The starting design was a 69-residue minibinder modelled with its third helix lying along a largely helical stretch of the target, a MerR family transcriptional regulator from Oceanidesulfovibrio.

Target sequence: MRMSNHDSQHLPERTEFIVWTEFVERSGVPTARIGELIELGWIEPRTTEQGDYLFRVLDIVRARKLDRICRDFEISSIAGTIIMDLLDRVQEMERRIRQMERLLWDASEGTSGRP

Starting design: MSVAEEVRKKVAEGDKKAAIRALHDEARRLSEAAENAEDPLEQYFYVKEELRVVKEMLELIEELLEERR

In silico complex, binder last:
């Protein structure tokens, strides 16, 4: 039984893993698409000594979103990954901007008064 | 002609691919400017502008894809 759940903020890379059948069931993504994403290196499951795939639970949401984009716009998995990478870039820039705003607001008390 | 004017013109002409390329080039220039900025406030404004440009690029890509459906 693998029921362990730990706070990842204290430990690096404490990611829950699931097997192929559970990943397929929970993501709802067609197996052909999942195979394409593995071949592209967009999803990188671990391989057990017996050759079985172990997927990160974190990839369920990402795979589902990519599949929806590909189906909605009738595009290939490759084209979908390009769009997903741009969306990820937006999210990262938004996070970066929020961090800069916190630093600028905190630093403005005695160092900067520029607009 | 500013990049914003160039993009609007290319969109009006129906050439969204050219508009997307112009936005991509502008995003690259803004990213470089943000990396080279000496002043943290200046860097902040370049990153904000880069974000606006990338979002506009995504909007045009979505429009192109909708036209193909």

Every structure and every effect on binding described here came from computational prediction, not from a laboratory test.

Near one end of that helix, the binder's Tyr44 rested on the target's Met100, Glu101 and Leu104. In the middle, its Val47, Leu51, Val54 and Leu58 covered a hydrophobic strip running from the target's Ile97 to Leu86, flanked by salt bridges from binder Glu50 to target Arg89 and binder Lys55 to target Glu94. At the far end, the binder's Glu62, Leu65, Glu66 and Arg69 gathered around the target's Phe73.

## Step 1: Y44R and I61G

When Y44R and I61G were applied, predicted binding weakened sharply, and no reliable pose remained. Tyr44 had hydrogen-bonded to the target's Glu101 while covering its Met100 and Leu104, and Ile61 had lain against the target's Ile83. Arginine lacks the aromatic ring, and glycine both removes a side chain and destabilizes helices, so either could have been responsible.

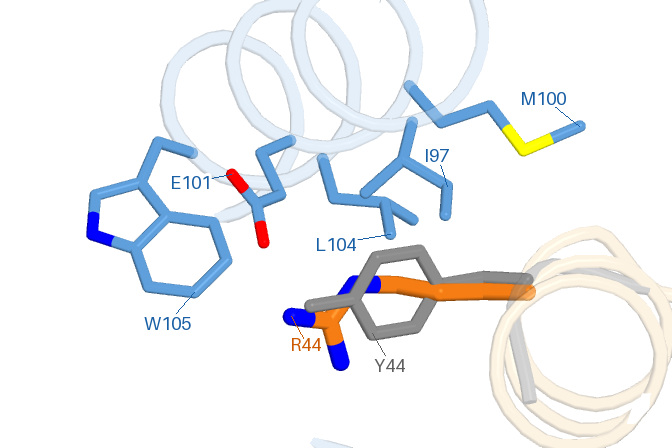
Y44R, overlaid on the earlier pose near the target's Met100, Glu101 and Leu104, with the old side chain gray, the new one orange and target residues blue. Each close-up shows one of several predicted models, with close polar atoms joined by dashes; the text goes by what most predictions agree on, which may be fewer bonds.

## Step 2: Q43T and R69K

Per the model, Q43T and R69K left binding about level with the starting design. Thr43 only grazed the target's Met100, where glutamine had packed, and brushed its Arg96. Lys69 lost arginine's hydrogen bond to the backbone of target Asp72 and its packing on Phe73. These peripheral contacts seemed dispensable, and neither mutation was kept.

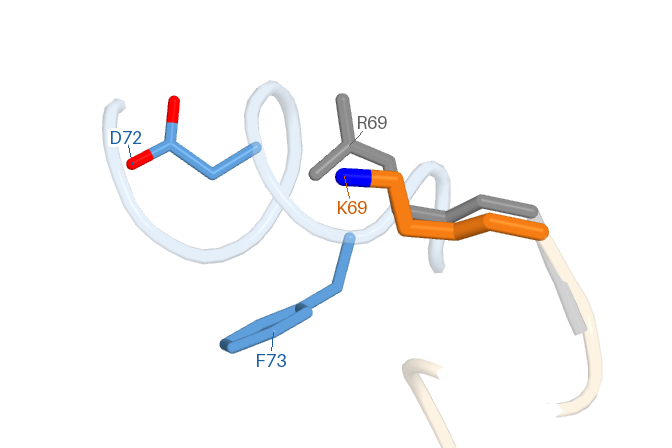
R69K beside the target's Asp72 and Phe73.

## Step 3: L51I and L58N

Next came L51I with L58N, which greatly diminished predicted binding and left the placement uncertain. Leu51 had sat among the target's Val90, Met93, Glu94 and Ile97, and Leu58 against its Leu86 and Leu87. Isoleucine branches closer to the backbone and asparagine is polar, so both may have suited this greasy strip poorly.

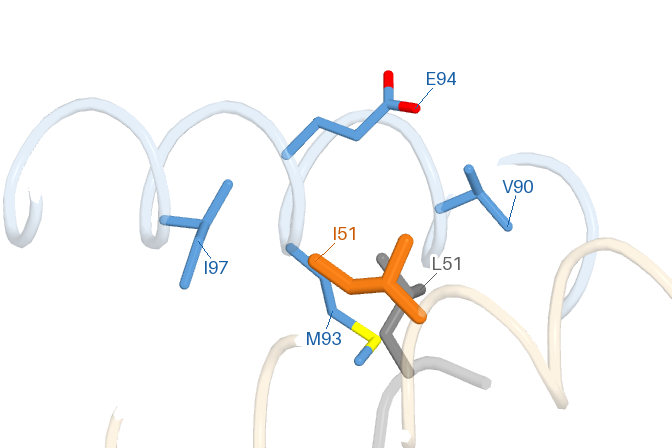
L51I among the target's Val90, Met93, Glu94 and Ile97.

## Step 4: E62D and E66D

As for E62D and E66D, modelled binding got much worse. Both glutamates had packed against the target's Phe73, whereas neither aspartate held a steady contact, and the binder's Arg69 stopped packing on target Asp72. With charge unchanged, the likelier causes were aspartate's shorter reach and its poorer fit in a helix.

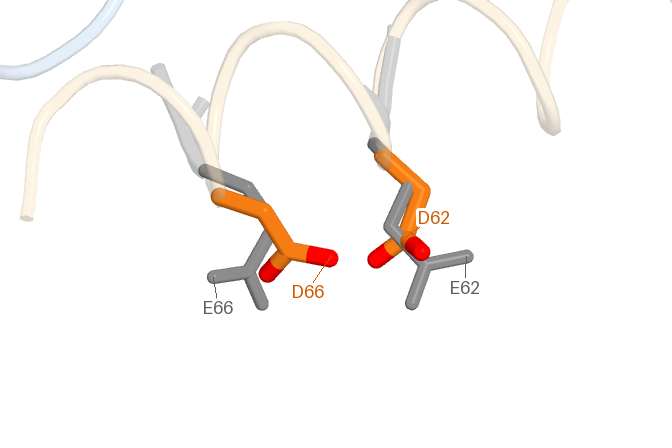
E62D and E66D, with the old binder superposed on the new pose and no target residue near enough to draw.

## Step 5: F45V and L51I

The predicted effect of F45V with L51I was strongly negative, with no trustworthy pose. Phe45 had made no steady target contact, though it may have supported the binder's fold. A second collapse involving Ile51 suggested that this central position needed leucine's shape, but the mutation was never tested alone.

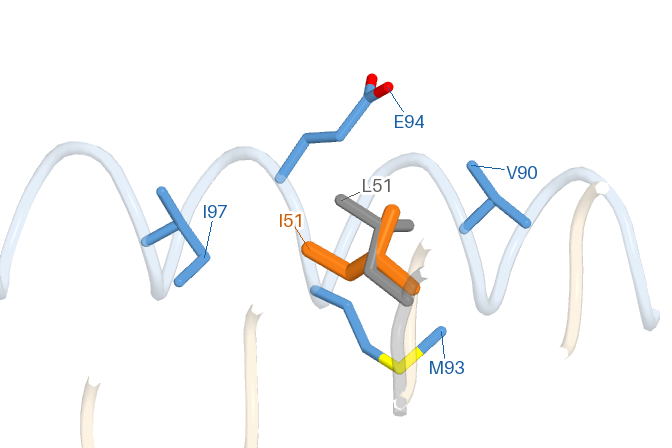
L51I against the target's Val90, Met93, Glu94 and Ile97.

## Step 6: K10L and E66R

With K10L and E66R applied, binding was predicted to strengthen. Position 10, on the binder's first helix, had no steady target contact before or after, and Arg66 merely brushed the target's Phe73, where glutamate had packed. The binder's Val54 gained packing on target Val90, while its Arg69 lost packing on target Asp72. These shifts did not clearly explain the gain. Both mutations were carried forward in the new best design so far.

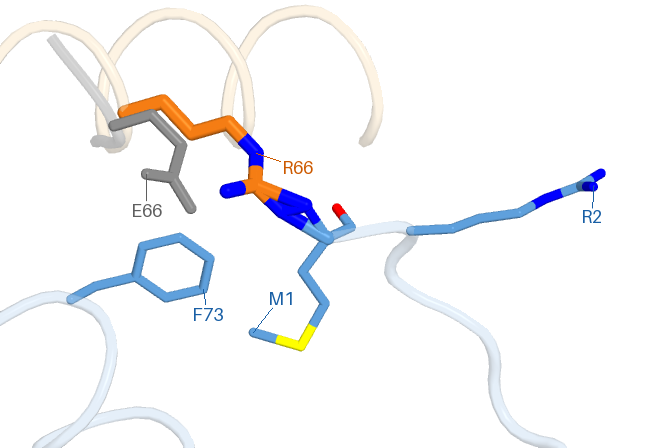
E66R near the target's Met1, Arg2 and Phe73.

## Step 7: K9R and L65I

According to the model, K9R and L65I moved binding downward from the best design so far. Neither residue at position 9 engaged the target. Leu65 had packed on the target's Phe73, but isoleucine lay against its Ile75 instead, perhaps a poor trade for the aromatic contact.

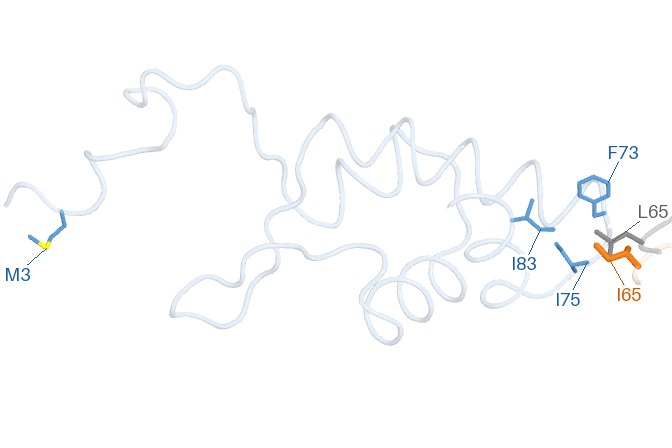
L65I near the target's Phe73, Ile75 and Ile83.

## Step 8: R28Q and L58I

Here R28Q and L58I were examined, and predicted binding was essentially unaffected. Gln28 gave up arginine's faint contact with the target's Arg89. Ile58 packed on the target's Leu86 and Leu87 just as leucine had, suggesting that a similarly sized aliphatic side chain was enough there. The pair was not retained.

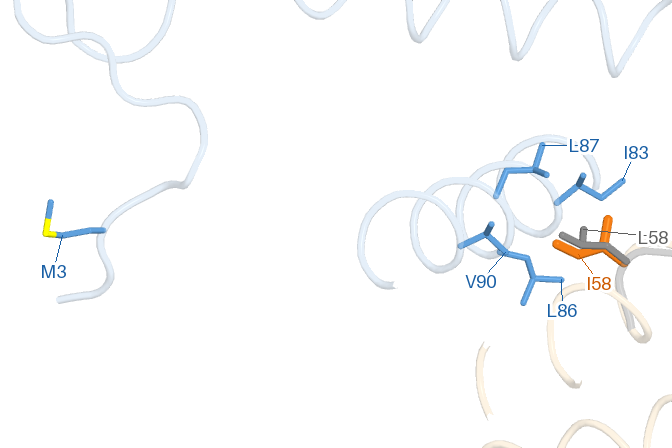
L58I facing the target's Ile83, Leu86, Leu87 and Val90.

## Step 9: K16Y and R66E

When it came to K16Y and R66E, computed binding got worse. Position 16 had no steady target contact as lysine or tyrosine, and the restored Glu66 only skimmed the target's Phe73, as arginine had. The contacts offered no explanation.

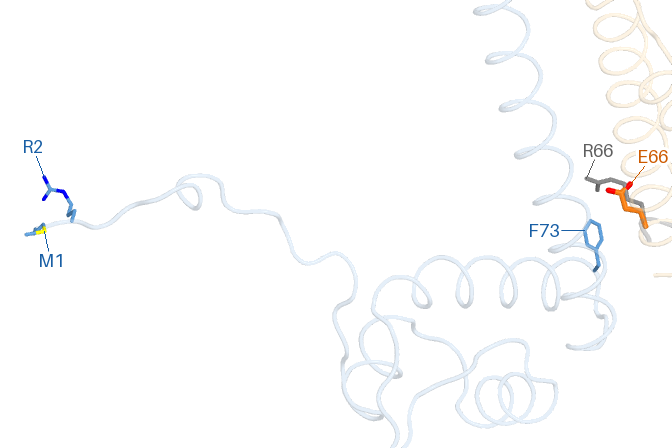
R66E near the target's Met1, Arg2 and Phe73.

## Step 10: E50L and L58F

The effect of E50L and L58F on predicted binding was severely negative, and the model could not place the binder with confidence. Glu50 had paired with the target's Arg89 and packed on its Met93, and leucine could not replace that salt bridge. Phenylalanine at 58 may also have been too bulky against the target's Leu86 and Leu87.

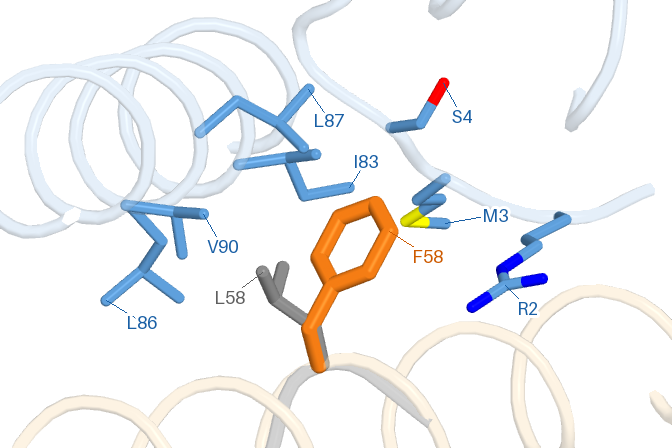
L58F, overlaid on the earlier pose near the target's Ile83, Leu86, Leu87 and Val90.

## Step 11: P40L and R66E

Once P40L and R66E were applied, binding was expected to strengthen. Pro40 had just reached the target's Leu104, whereas leucine packed on its Met100, Leu103 and Leu104, extending the hydrophobic interface. Glu66 again packed on target Phe73. Since R66E had also appeared in the weaker step 9 variant, Leu40 was the likelier contributor, though it was not isolated. This became the best design so far, retaining Leu10.

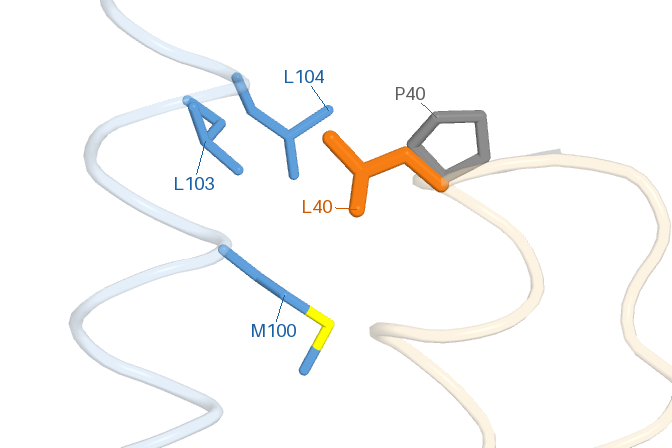
P40L beside the target's Met100, Leu103 and Leu104.

## Step 12: K55E and L58F

In the model, K55E and L58F sent binding steeply downward, leaving no dependable pose. Lys55 had packed on the target's Val90 and paired with its Glu94, so glutamate would set like charges together. Phe58 again accompanied a collapse, consistent with crowding, though each time a salt bridge had been removed too.

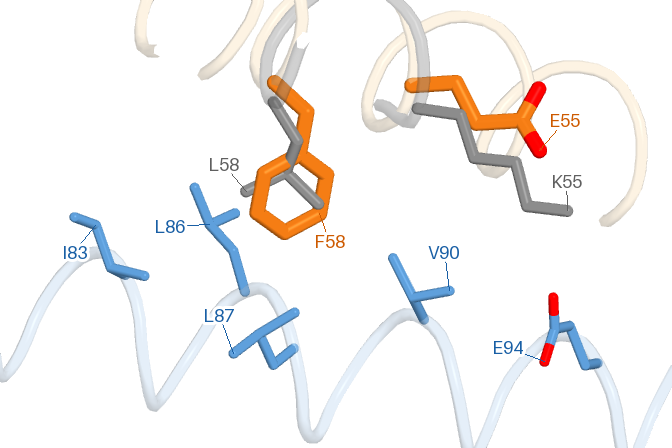
K55E and L58F near the target's Leu86, Leu87, Val90 and Glu94.

## Step 13: A27S and K55R

A27S and K55R were examined next, and modelled binding hardly changed. Ser27 hydrogen-bonded to the target's Arg89, which alanine had only grazed. Arg55 kept the salt bridge to target Glu94 but lost the packing on Val90. Either positive residue seemed workable there, and the best design so far stood.

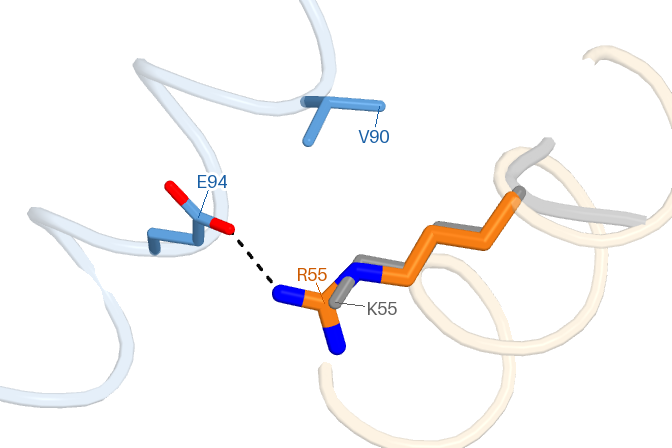
K55R beside the target's Val90 and Glu94.

## Step 14: L65V and R69K

With L65V and R69K, predicted binding got worse. Val65 still packed on the target's Phe73 and added Ile75, while Lys69 traded arginine's hydrogen bond and packing for a glancing contact with target Asp72. R69K had been tolerated in step 2, so suspicion fell on valine. Because the Phe73 contact survived, the lower helix propensity of valine and isoleucine might better explain both declines involving position 65.

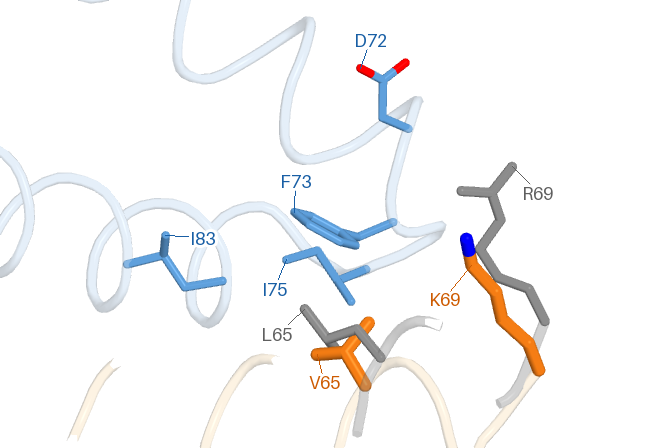
L65V and R69K near the target's Asp72, Phe73, Ile75 and Ile83.

## Step 15: E50H and R68H

The computed effect of E50H and R68H on binding was negative. His50 still packed on the target's Met93 but made no salt bridge to its Arg89, and His68 lost arginine's light contacts with target Glu74 and Ile75. The missing charge pair was the more plausible cause, in keeping with step 10.

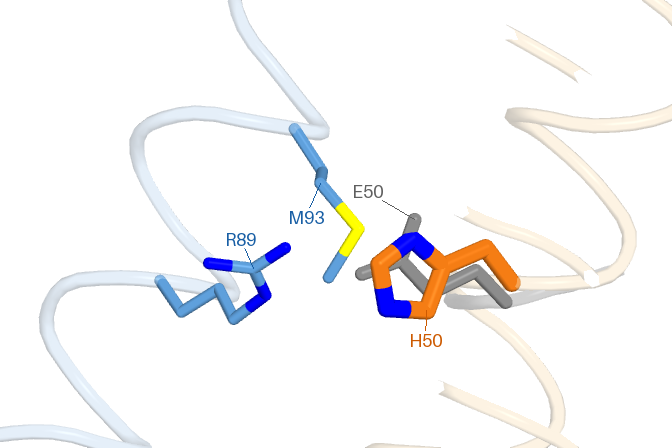
E50H beside the target's Arg89 and Met93.

## Step 16: Y44F and M57Q

When Y44F and M57Q were applied, predicted binding weakened drastically and no convincing pose emerged. Phenylalanine kept the ring but lacked the hydroxyl for hydrogen bonding to the target's Glu101. Met57 had only skimmed target Leu86, but polar glutamine could have disturbed the binder's own packing, so the cause remained open.

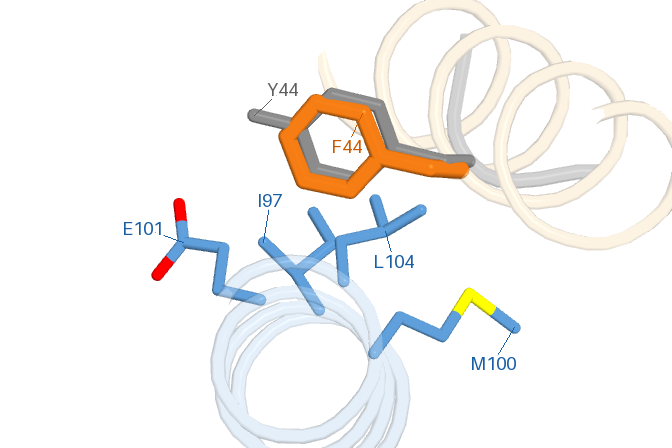
Y44F near the target's Ile97, Met100, Glu101 and Leu104.

## The final design

The best design overall came from step 11 and differed from the start only by K10L and P40L. It was predicted to bind far better, with a confidently modelled interface in which the binder's Leu41 also packed on the target's Leu104.

Final design: MSVAEEVRKLVAEGDKKAAIRALHDEARRLSEAAENAEDLLEQYFYVKEELRVVKEMLELIEELLEERR

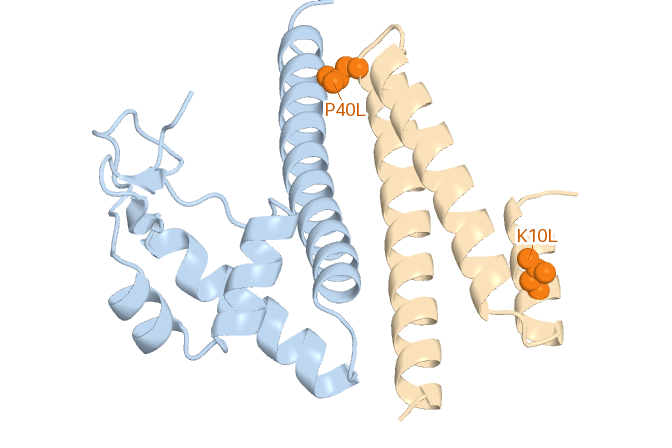
The final complex, with the target pale blue, the binder pale orange and the side chains that differ from the start as orange spheres.

## What this target wants

Although mutations always came in pairs, the predictions favored a long helix covering the target's hydrophobic strip from Phe73 to Leu104. On the binder, that meant leucine at 40, tyrosine at 44, leucine at 51 between the valines at 47 and 54, leucine or isoleucine at 58, isoleucine at 61 and leucine at 65. Along the edges, they favored glutamate at 50 for the target's Arg89, lysine or arginine at 55 for its Glu94, and long side chains at 62 and 66 beside its Phe73. Leucine at 10 accompanied a gain without a steady contact, and positions 43 and 69 appeared more forgiving.

The changes to avoid, going by the same predictions, were replacing Tyr44, breaking either salt bridge, shortening both 62 and 66 to aspartate, and placing beta-branched residues at 51 or 65, asparagine or phenylalanine at 58, or glycine at 61.